The starting design was a helical minibinder of 69 residues, modelled against the CRISPR-associated exonuclease Cas4 from Thermonema. All structures and outcomes described here were computed, and none was measured in an assay.

Target sequence: MLYPLMHLTATHINYYYLCRRKLWLFHHGIHMEHNSDLVHAGKLVEEYSYARRSECNRQLALRARLDAHTQLLGVIDYFDPEARLIHETKKSNRKEEAHIAQMRFYQLLLKENGIEDCRGIIEYPLLRSSTEVPPLDATTEAQLRQELHTMAQMLRQAHCPPLLQTRWCRQCAYYDYCYIDEAEN

Starting design: GDDDDAEADRLFRALYRNLPEARVIVREFLESRGIDADLWFAMSRTMEEALNDAIMDYGDEFAAFLRAR

Modelled complex:
Amino acid sequence: MLYPLMHLTATHINYYYLCRRKLWLFHHGIHMEHNSDLVHAGKLVEEYSYARRSECNRQLALRARLDAHTQLLGVIDYFDPEARLIHETKKSNRKEEAHIAQMRFYQLLLKENGIEDCRGIIEYPLLRSSTEVPPLDATTEAQLRQELHTMAQMLRQAHCPPLLQTRWCRQCAYYDYCYIDEAEN
Amino acid sequence: GDDDDAEADRLFRALYRNLPEARVIVREFLESRGIDADLWFAMSRTMEEALNDAIMDYGDEFAAFLRAR
Repeated sequence: MLYPLMHLTATHINYYYLCRRKLWLFHHGIHMEHNSDLVHAGKLVEEYSYARRSECNRQLALRARLDAHTQLLGVIDYFDPEARLIHETKKSNRKEEAHIAQMRFYQLLLKENGIEDCRGIIEYPLLRSSTEVPPLDATTEAQLRQELHTMAQMLRQAHCPPLLQTRWCRQCAYYDYCYIDEAEN
Repeated sequence: GDDDDAEADRLFRALYRNLPEARVIVREFLESRGIDADLWFAMSRTMEEALNDAIMDYGDEFAAFLRAR
């Protein structure tokens, strides 16, 4: 019997480092809309912001197979093929561990598509700083693949992971779903 | 502790009730930390995103800022 093919994305990596319950809810199609019209406008503004770059190097869509049941999908903001350099831009470095994991995910996608030894740079314009991510080595790749398998295993569970219950939960877009049985008003 | 967390939550919820006022307060907070508020807002798709990111990235500092206002 074949199971449905699971898709893991860069958003799954980010949520894994943030809150595993949020990751589970996101994966199973529970989405909280804040302003869908502004989301469409934001996408158009992003395209304008990269005026001098080749369109084939921007929003580079890649896929790779993790195993028989799991496919990886990613869209890289900007890839410089001559430098073998992945560019990502973030507001702050407070979630840098998640940013580095996302970069490693992109490195794995490129490697599985025949482009090895790619470096990453995470730019923090507001901090006038950047963090370099070295090419994926065997140890880091094995760790990333294990994390991806752990995510896939967790997401195949029928039961939602337990509440994290941090003080920031009330500001999370998924608050109402997480606390539906608590009736906190 | 728990009292500090409840106060922070109350202060943050008040910002969501008046996003134009929240924009002024977020700017003041960012500038107090030497962060370019104009660029912060330009990197955000909505005021709600800008506020969410300030709380998620700088929540402890932001809560302290709000308490001191």

The binder's first helix lay against target residues R167, R170 and Q171. Its third helix and a nearby loop set the hydrophobic side chains I35, L39, W40 and M43 against target L126, with some also reaching P125 or K91. From the fourth and fifth helices, acidic residues paired with the target's basic K91, R94, K95 and R167. Each new design was made from the best one so far, called the parent sequence, and replaced it only if predicted to bind better.

The first design combined R45→I, at a loop residue with no steady target contact, and E61→D, at a fifth-helix glutamate that formed a salt bridge with target R94. The binder bearing both was predicted to engage the target far less tightly than the parent sequence. It could not be placed with confidence. Aspartate keeps the charge but has less reach, which may have mattered, though either mutation could have been responsible.

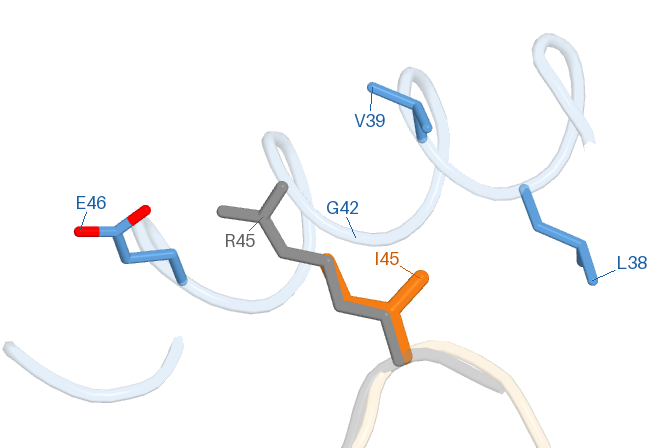
R45→I overlaid on the parent's pose, with the old side chain gray, the new one orange and target L38, V39, G42 and E46 blue. Each close-up shows one of several predicted models, with close polar atoms joined by dashes; the description keeps to bonds found in a majority of the models.

E49→I + E61→Q replaced the binder's salt-bridge partners for target K91 and R94, respectively. In the prediction, the pair seemed strongly unfavorable to binding. No reliable pose emerged, plausibly because neutral side chains could not balance this positively charged patch.

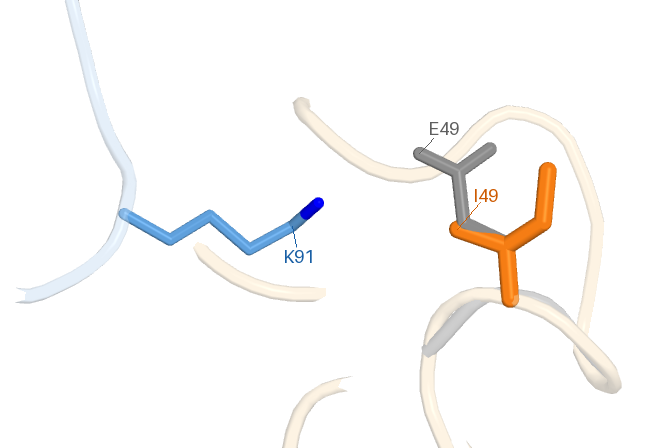
E49→I overlaid on the parent's pose, beside target K91.

E61→Y exchanged the glutamate facing target R94 for an aromatic residue. In the model, it rendered the binder less sticky toward the target. The pose was uncertain. Tyrosine can stack against arginine, but apparently that was no substitute for an opposite charge.

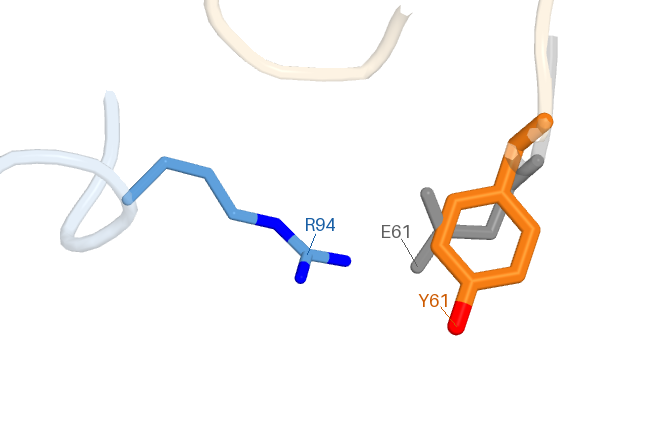
E61→Y beside target R94.

W40→R + Y58→R changed two binder aromatics: W40 had packed against target K91 and L126, and Y58 against S92 and R94. In terms of predicted binding, this design was far inferior to the parent sequence. It found no dependable placement, perhaps because it both gave up broad packing surfaces and brought positive charges toward basic residues.

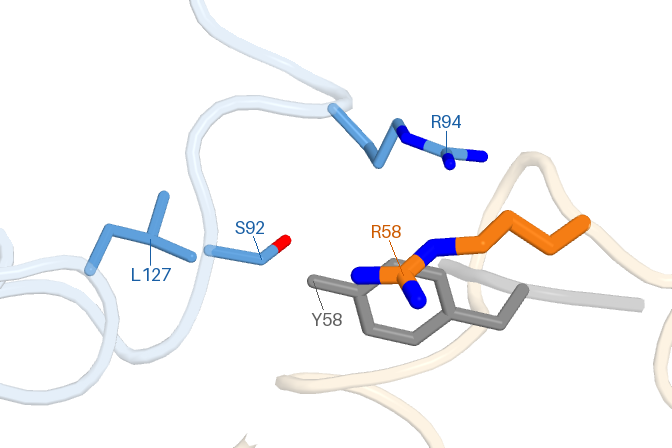
Y58→R overlaid on the parent's pose, near target S92, R94 and L127.

E61→Q was then made alone, at the same salt bridge with target R94. The binder bearing it was expected to engage the target less tightly than the parent sequence, and its pose was unresolved. Glutamine is nearly the same shape as glutamate, so the missing charge was the likely cause. The larger drop with E49→I + E61→Q suggested that E49 contributed too.

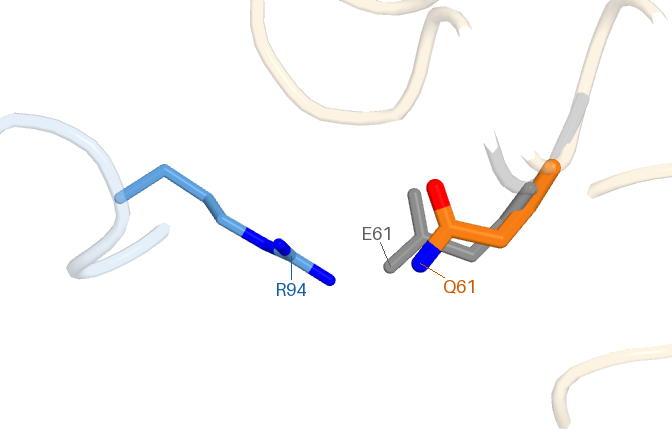
E61→Q beside target R94.

D5→W + S44→W altered a first-helix aspartate paired with target R167 and a loop serine that only grazed target K91. The combination appeared very unfavorable to modelled binding. With no trustworthy pose, the lost salt bridge and crowding by the bulky rings both remained possible explanations.

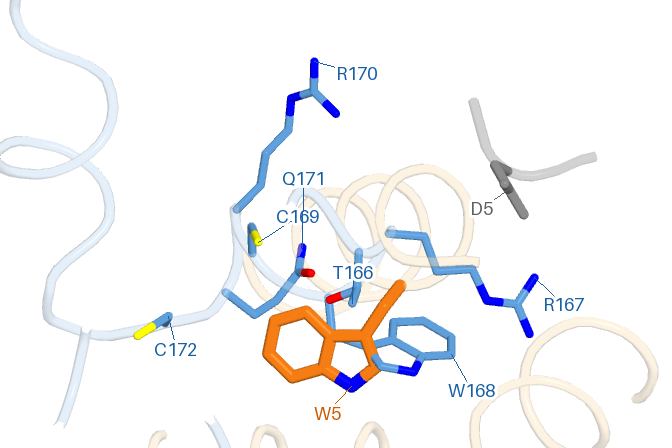
D5→W overlaid on the parent's pose, near the target stretch from T166 to C172.

D36→F + L39→F involved a loop residue that brushed target L126 and a third-helix leucine resting on target P125 and L126. These mutations rendered the binder less sticky in the calculation. Its position was uncertain, so contacts offered no explanation, but extra aromatic bulk brought no evident benefit at this hydrophobic patch.

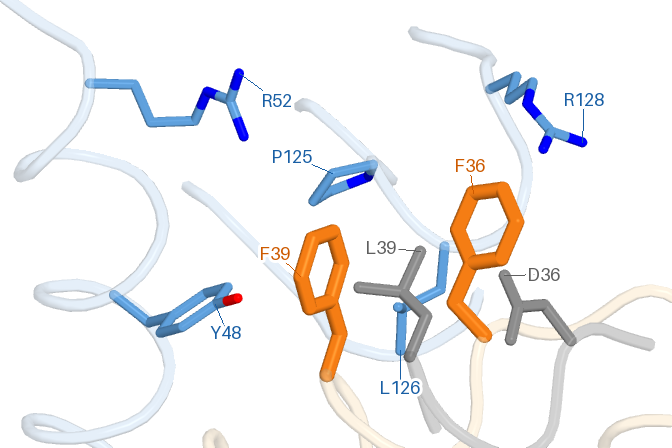
D36→F + L39→F near target Y48, R52, P125, L126 and R128.

N52→E + I55→A changed the fourth helix, where N52 had no steady contact and I55 packed against target Q171. For binding the target, the pair was predicted to be far superior, and this design became the parent sequence. The pose shifted: E52 formed a salt bridge with target K22, packed on C172 and hydrogen-bonded to the backbone of A173, while A55 still touched Q171. Binder R13 gained hydrogen bonds to the backbone of target R170 and C172 and packed on Y175, although a few contacts elsewhere were lost. The new charge and the smaller side chain may together have allowed a closer fit.

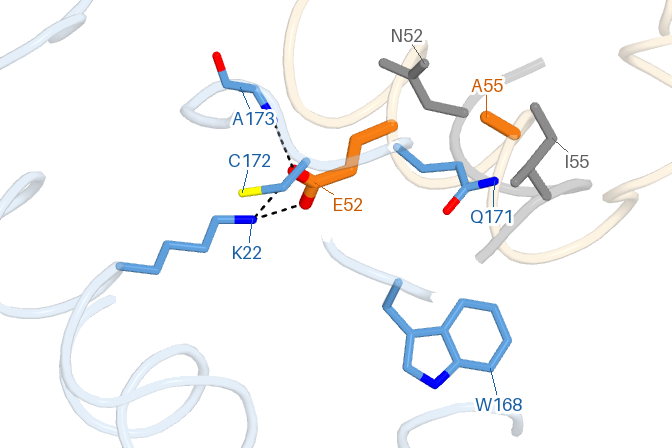
N52→E + I55→A with target K22, W168, Q171, C172 and A173.

Next came Y16→A + M47→F. In the first helix, Y16 had hydrogen-bonded to the backbone of target Q171 and packed on C172 and A173; binder M47 had no steady contact. The binder bearing these mutations was predicted to hold the target far less tightly than the parent sequence. No convincing pose remained. Alanine can supply neither tyrosine's ring nor its hydroxyl, a likely cost, although M47→F may have shared the blame.

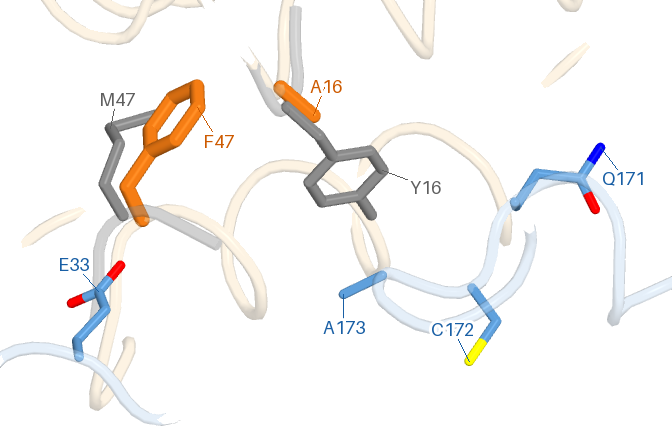
Y16→A + M47→F overlaid on the parent's pose, near target E33, Q171, C172 and A173.

D9→F replaced a first-helix aspartate that now formed a salt bridge with target R170. It seemed favorable to computed binding and was carried into the parent sequence. F9 packed against target R170 and Y175. An arginine offers a long, partly nonpolar surface as well as a charge, and covering it along with the neighboring tyrosine was apparently worth more than the salt bridge.

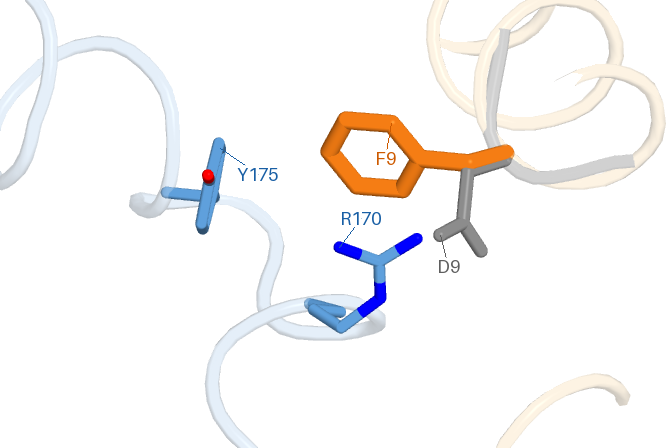
D9→F with target R170 and Y175.

E52→D + M56→Q changed the glutamate anchored at target K22, C172 and A173, and a fourth-helix methionine nestled among target R94, W168, Q171 and C172. In the model, this rendered the binder much less sticky. The pose moved, leaving D52 only skimming A173 and Q56 with a backbone-mediated hydrogen bond to target K95. Binder R13 and Y16 lost their bonds to the target backbone. Shorter reach at one position and greater polarity at the other probably unseated this region.

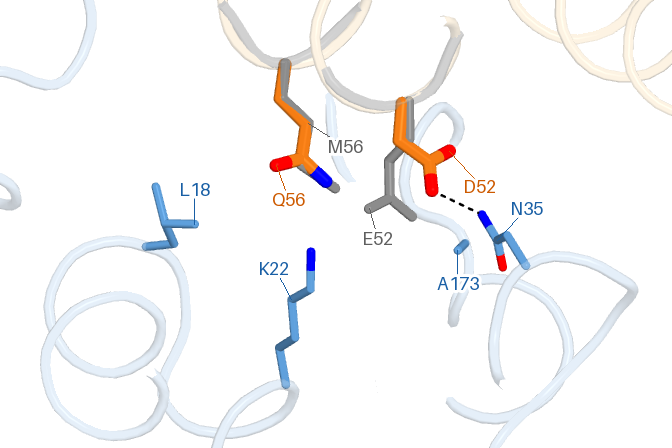
E52→D + M56→Q, with the parent overlaid on the variant's pose, near target L18, K22, N35 and A173.

F9→Q + D53→E altered the ring lying on target R170 and Y175, and a fourth-helix aspartate that formed salt bridges with target K91, R94 and K95. In predicted binding, the design was far inferior to the parent sequence. Q9 still touched both neighbors, but E53 paired only with K91, and binder L39 and M43 lost some packing. The longer acid may have fitted the basic cluster poorly, and glutamine may have packed less well than a ring.

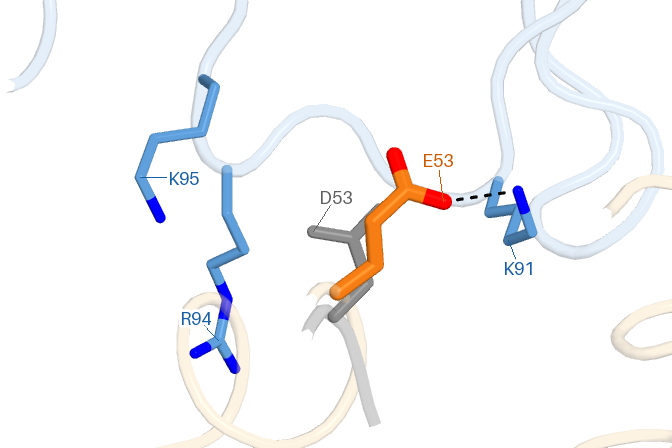
D53→E with target K91, R94 and K95.

M43→F changed a third-helix residue that packed on target T89, K90, K91, P125 and L126 and made a backbone hydrogen bond with K91. The binder bearing it was expected to engage the target about as tightly as the parent sequence, which was retained. F43 kept most of the packing but lost L126 and the hydrogen bond, and binder L39 lost P125. The ring's broader surface may have offset those losses.

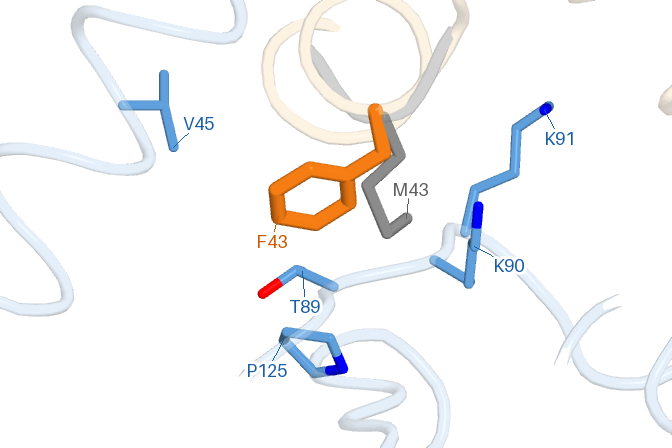
M43→F, with the parent overlaid on the variant's pose, near target V45, T89, K90, K91 and P125.

I35→V + D53→N modified a loop residue packed on target L126 and the aspartate within the target's K91, R94 and K95 cluster. The pair seemed highly unfavorable to predicted binding, and the binder had no well-defined placement. Removing a charge shared by those basic residues was a plausible cause, though the smaller valine may also have loosened the packing.

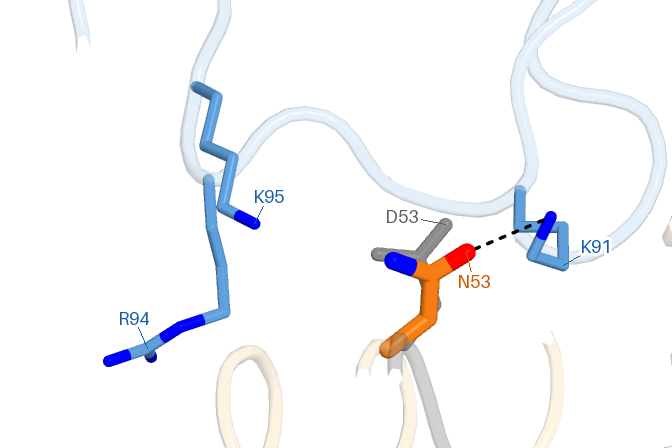
D53→N with target K91, R94 and K95.

F9→D + A55→I restored the starting residues at positions that packed on target R170 and Y175, and on Q171, respectively. As modelled, this rendered the binder far less sticky. D9 regained its salt bridge with R170 and I55 touched Q171, but the pose shifted and binder R13 lost its hold on target R170, C172 and Y175. E52 was still present, so it was apparently not enough on its own, and the small residue at position 55 may have mattered as well.

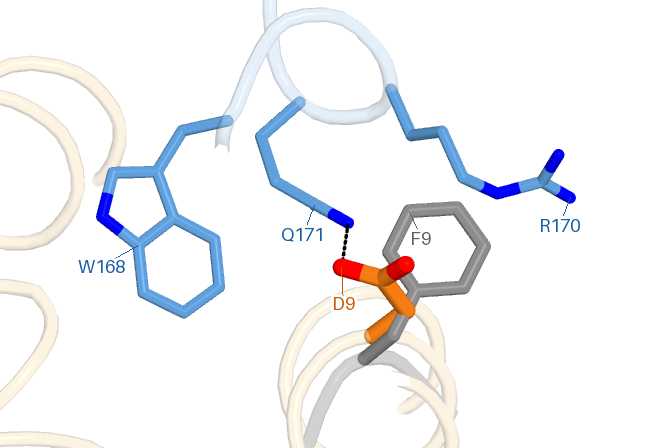
F9→D, with the parent overlaid on the variant's pose, near target W168, R170 and Q171.

E52→D + A55→L changed the binder's link to target K22, C172 and A173 and the alanine against Q171. In terms of computed binding, the result was far inferior to the parent sequence. Neither new residue made steady contact, and binder R13 again came away as the pose moved. A shorter acid and a bulkier neighbor could each have disturbed the close fit.

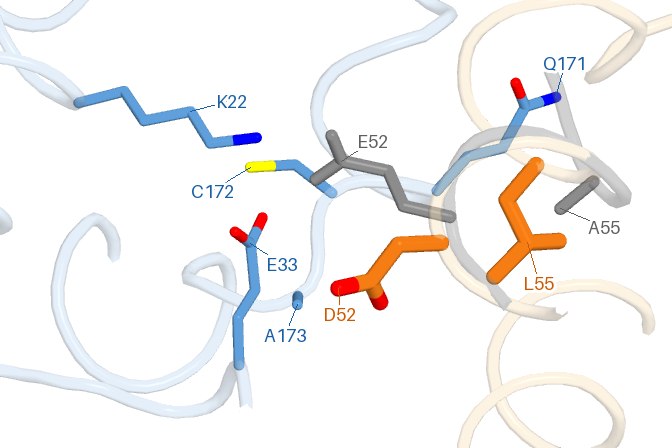
E52→D + A55→L near target K22, E33, Q171, C172 and A173.

A6→E + F12→L altered the first helix, where A6 had no steady contact and F12 packed on target Q171. The binder bearing both was predicted to engage the target more tightly, and it became the parent sequence. E6 formed a salt bridge with target R170, L12 kept the Q171 contact, and binder R13 added a hydrogen bond to the backbone of target A173. R170 now had both a charge partner and the F9 ring, which may explain the gain, although the slimmer leucine could also have helped.

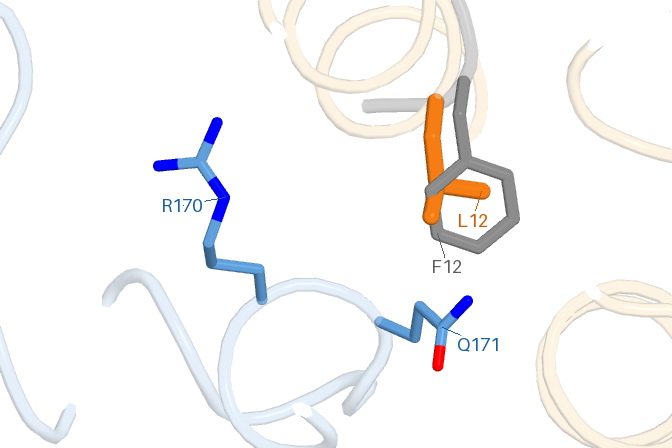
F12→L with target R170 and Q171.

E52→D + D53→Q changed the adjacent acids that reached target K22 and the K91, R94 and K95 cluster, respectively. The pair appeared strongly unfavorable to modelled binding. No confident placement was found, plausibly because shortening one acid and neutralizing the other weakened both anchors at once.

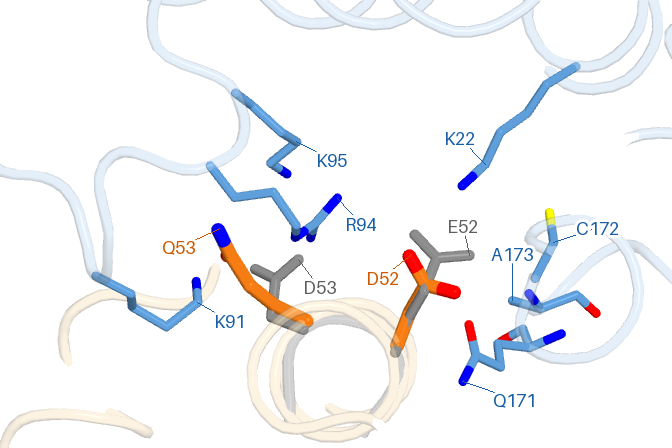
E52→D + D53→Q overlaid on the parent's pose, near target K22, K91, R94, K95, Q171, C172 and A173.

The best design overall carried A6→E + D9→F + F12→L + N52→E + I55→A. It had a confidently modelled interface and was predicted to bind far better than the starting design.

Final design: GDDDDEEAFRLLRALYRNLPEARVIVREFLESRGIDADLWFAMSRTMEEALEDAAMDYGDEFAAFLRAR

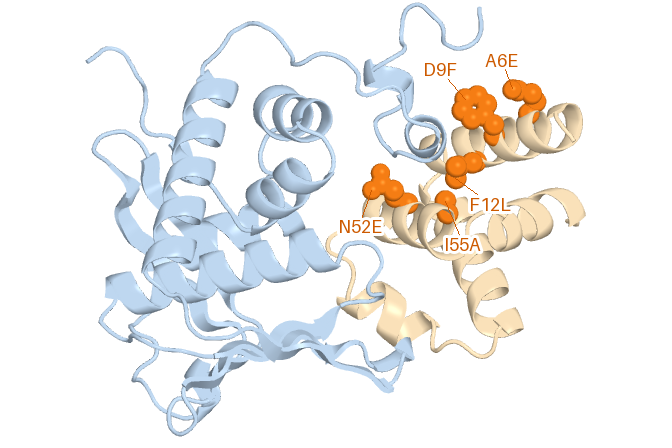
The final complex, with the target pale blue, the binder pale orange and side chains that differ from the start as orange spheres.

The predictions favored a binder that met the target's basic residues with acids of suitable length: E52 for K22, D53 for K91, R94 and K95, E49 for K91, and E6 for R170. Along the target stretch from W168 to Y175, they favored an aromatic ring at binder position 9, hydrogen bonds from R13 and Y16 to the target backbone, and nonpolar packing from L12, M56 and a small A55. Around target P125 and L126, the preferred designs kept the hydrophobic I35, L39 and W40, with methionine or phenylalanine serving about equally at position 43.

The changes to avoid, by these predictions, were shortening E52, lengthening or neutralizing D53, enlarging A55, and placing arginines opposite the basic patch, though each was seen only alongside another mutation. Removing the charge of E61 was unfavorable on its own in the starting design, even though that residue made no steady contact in the final pose.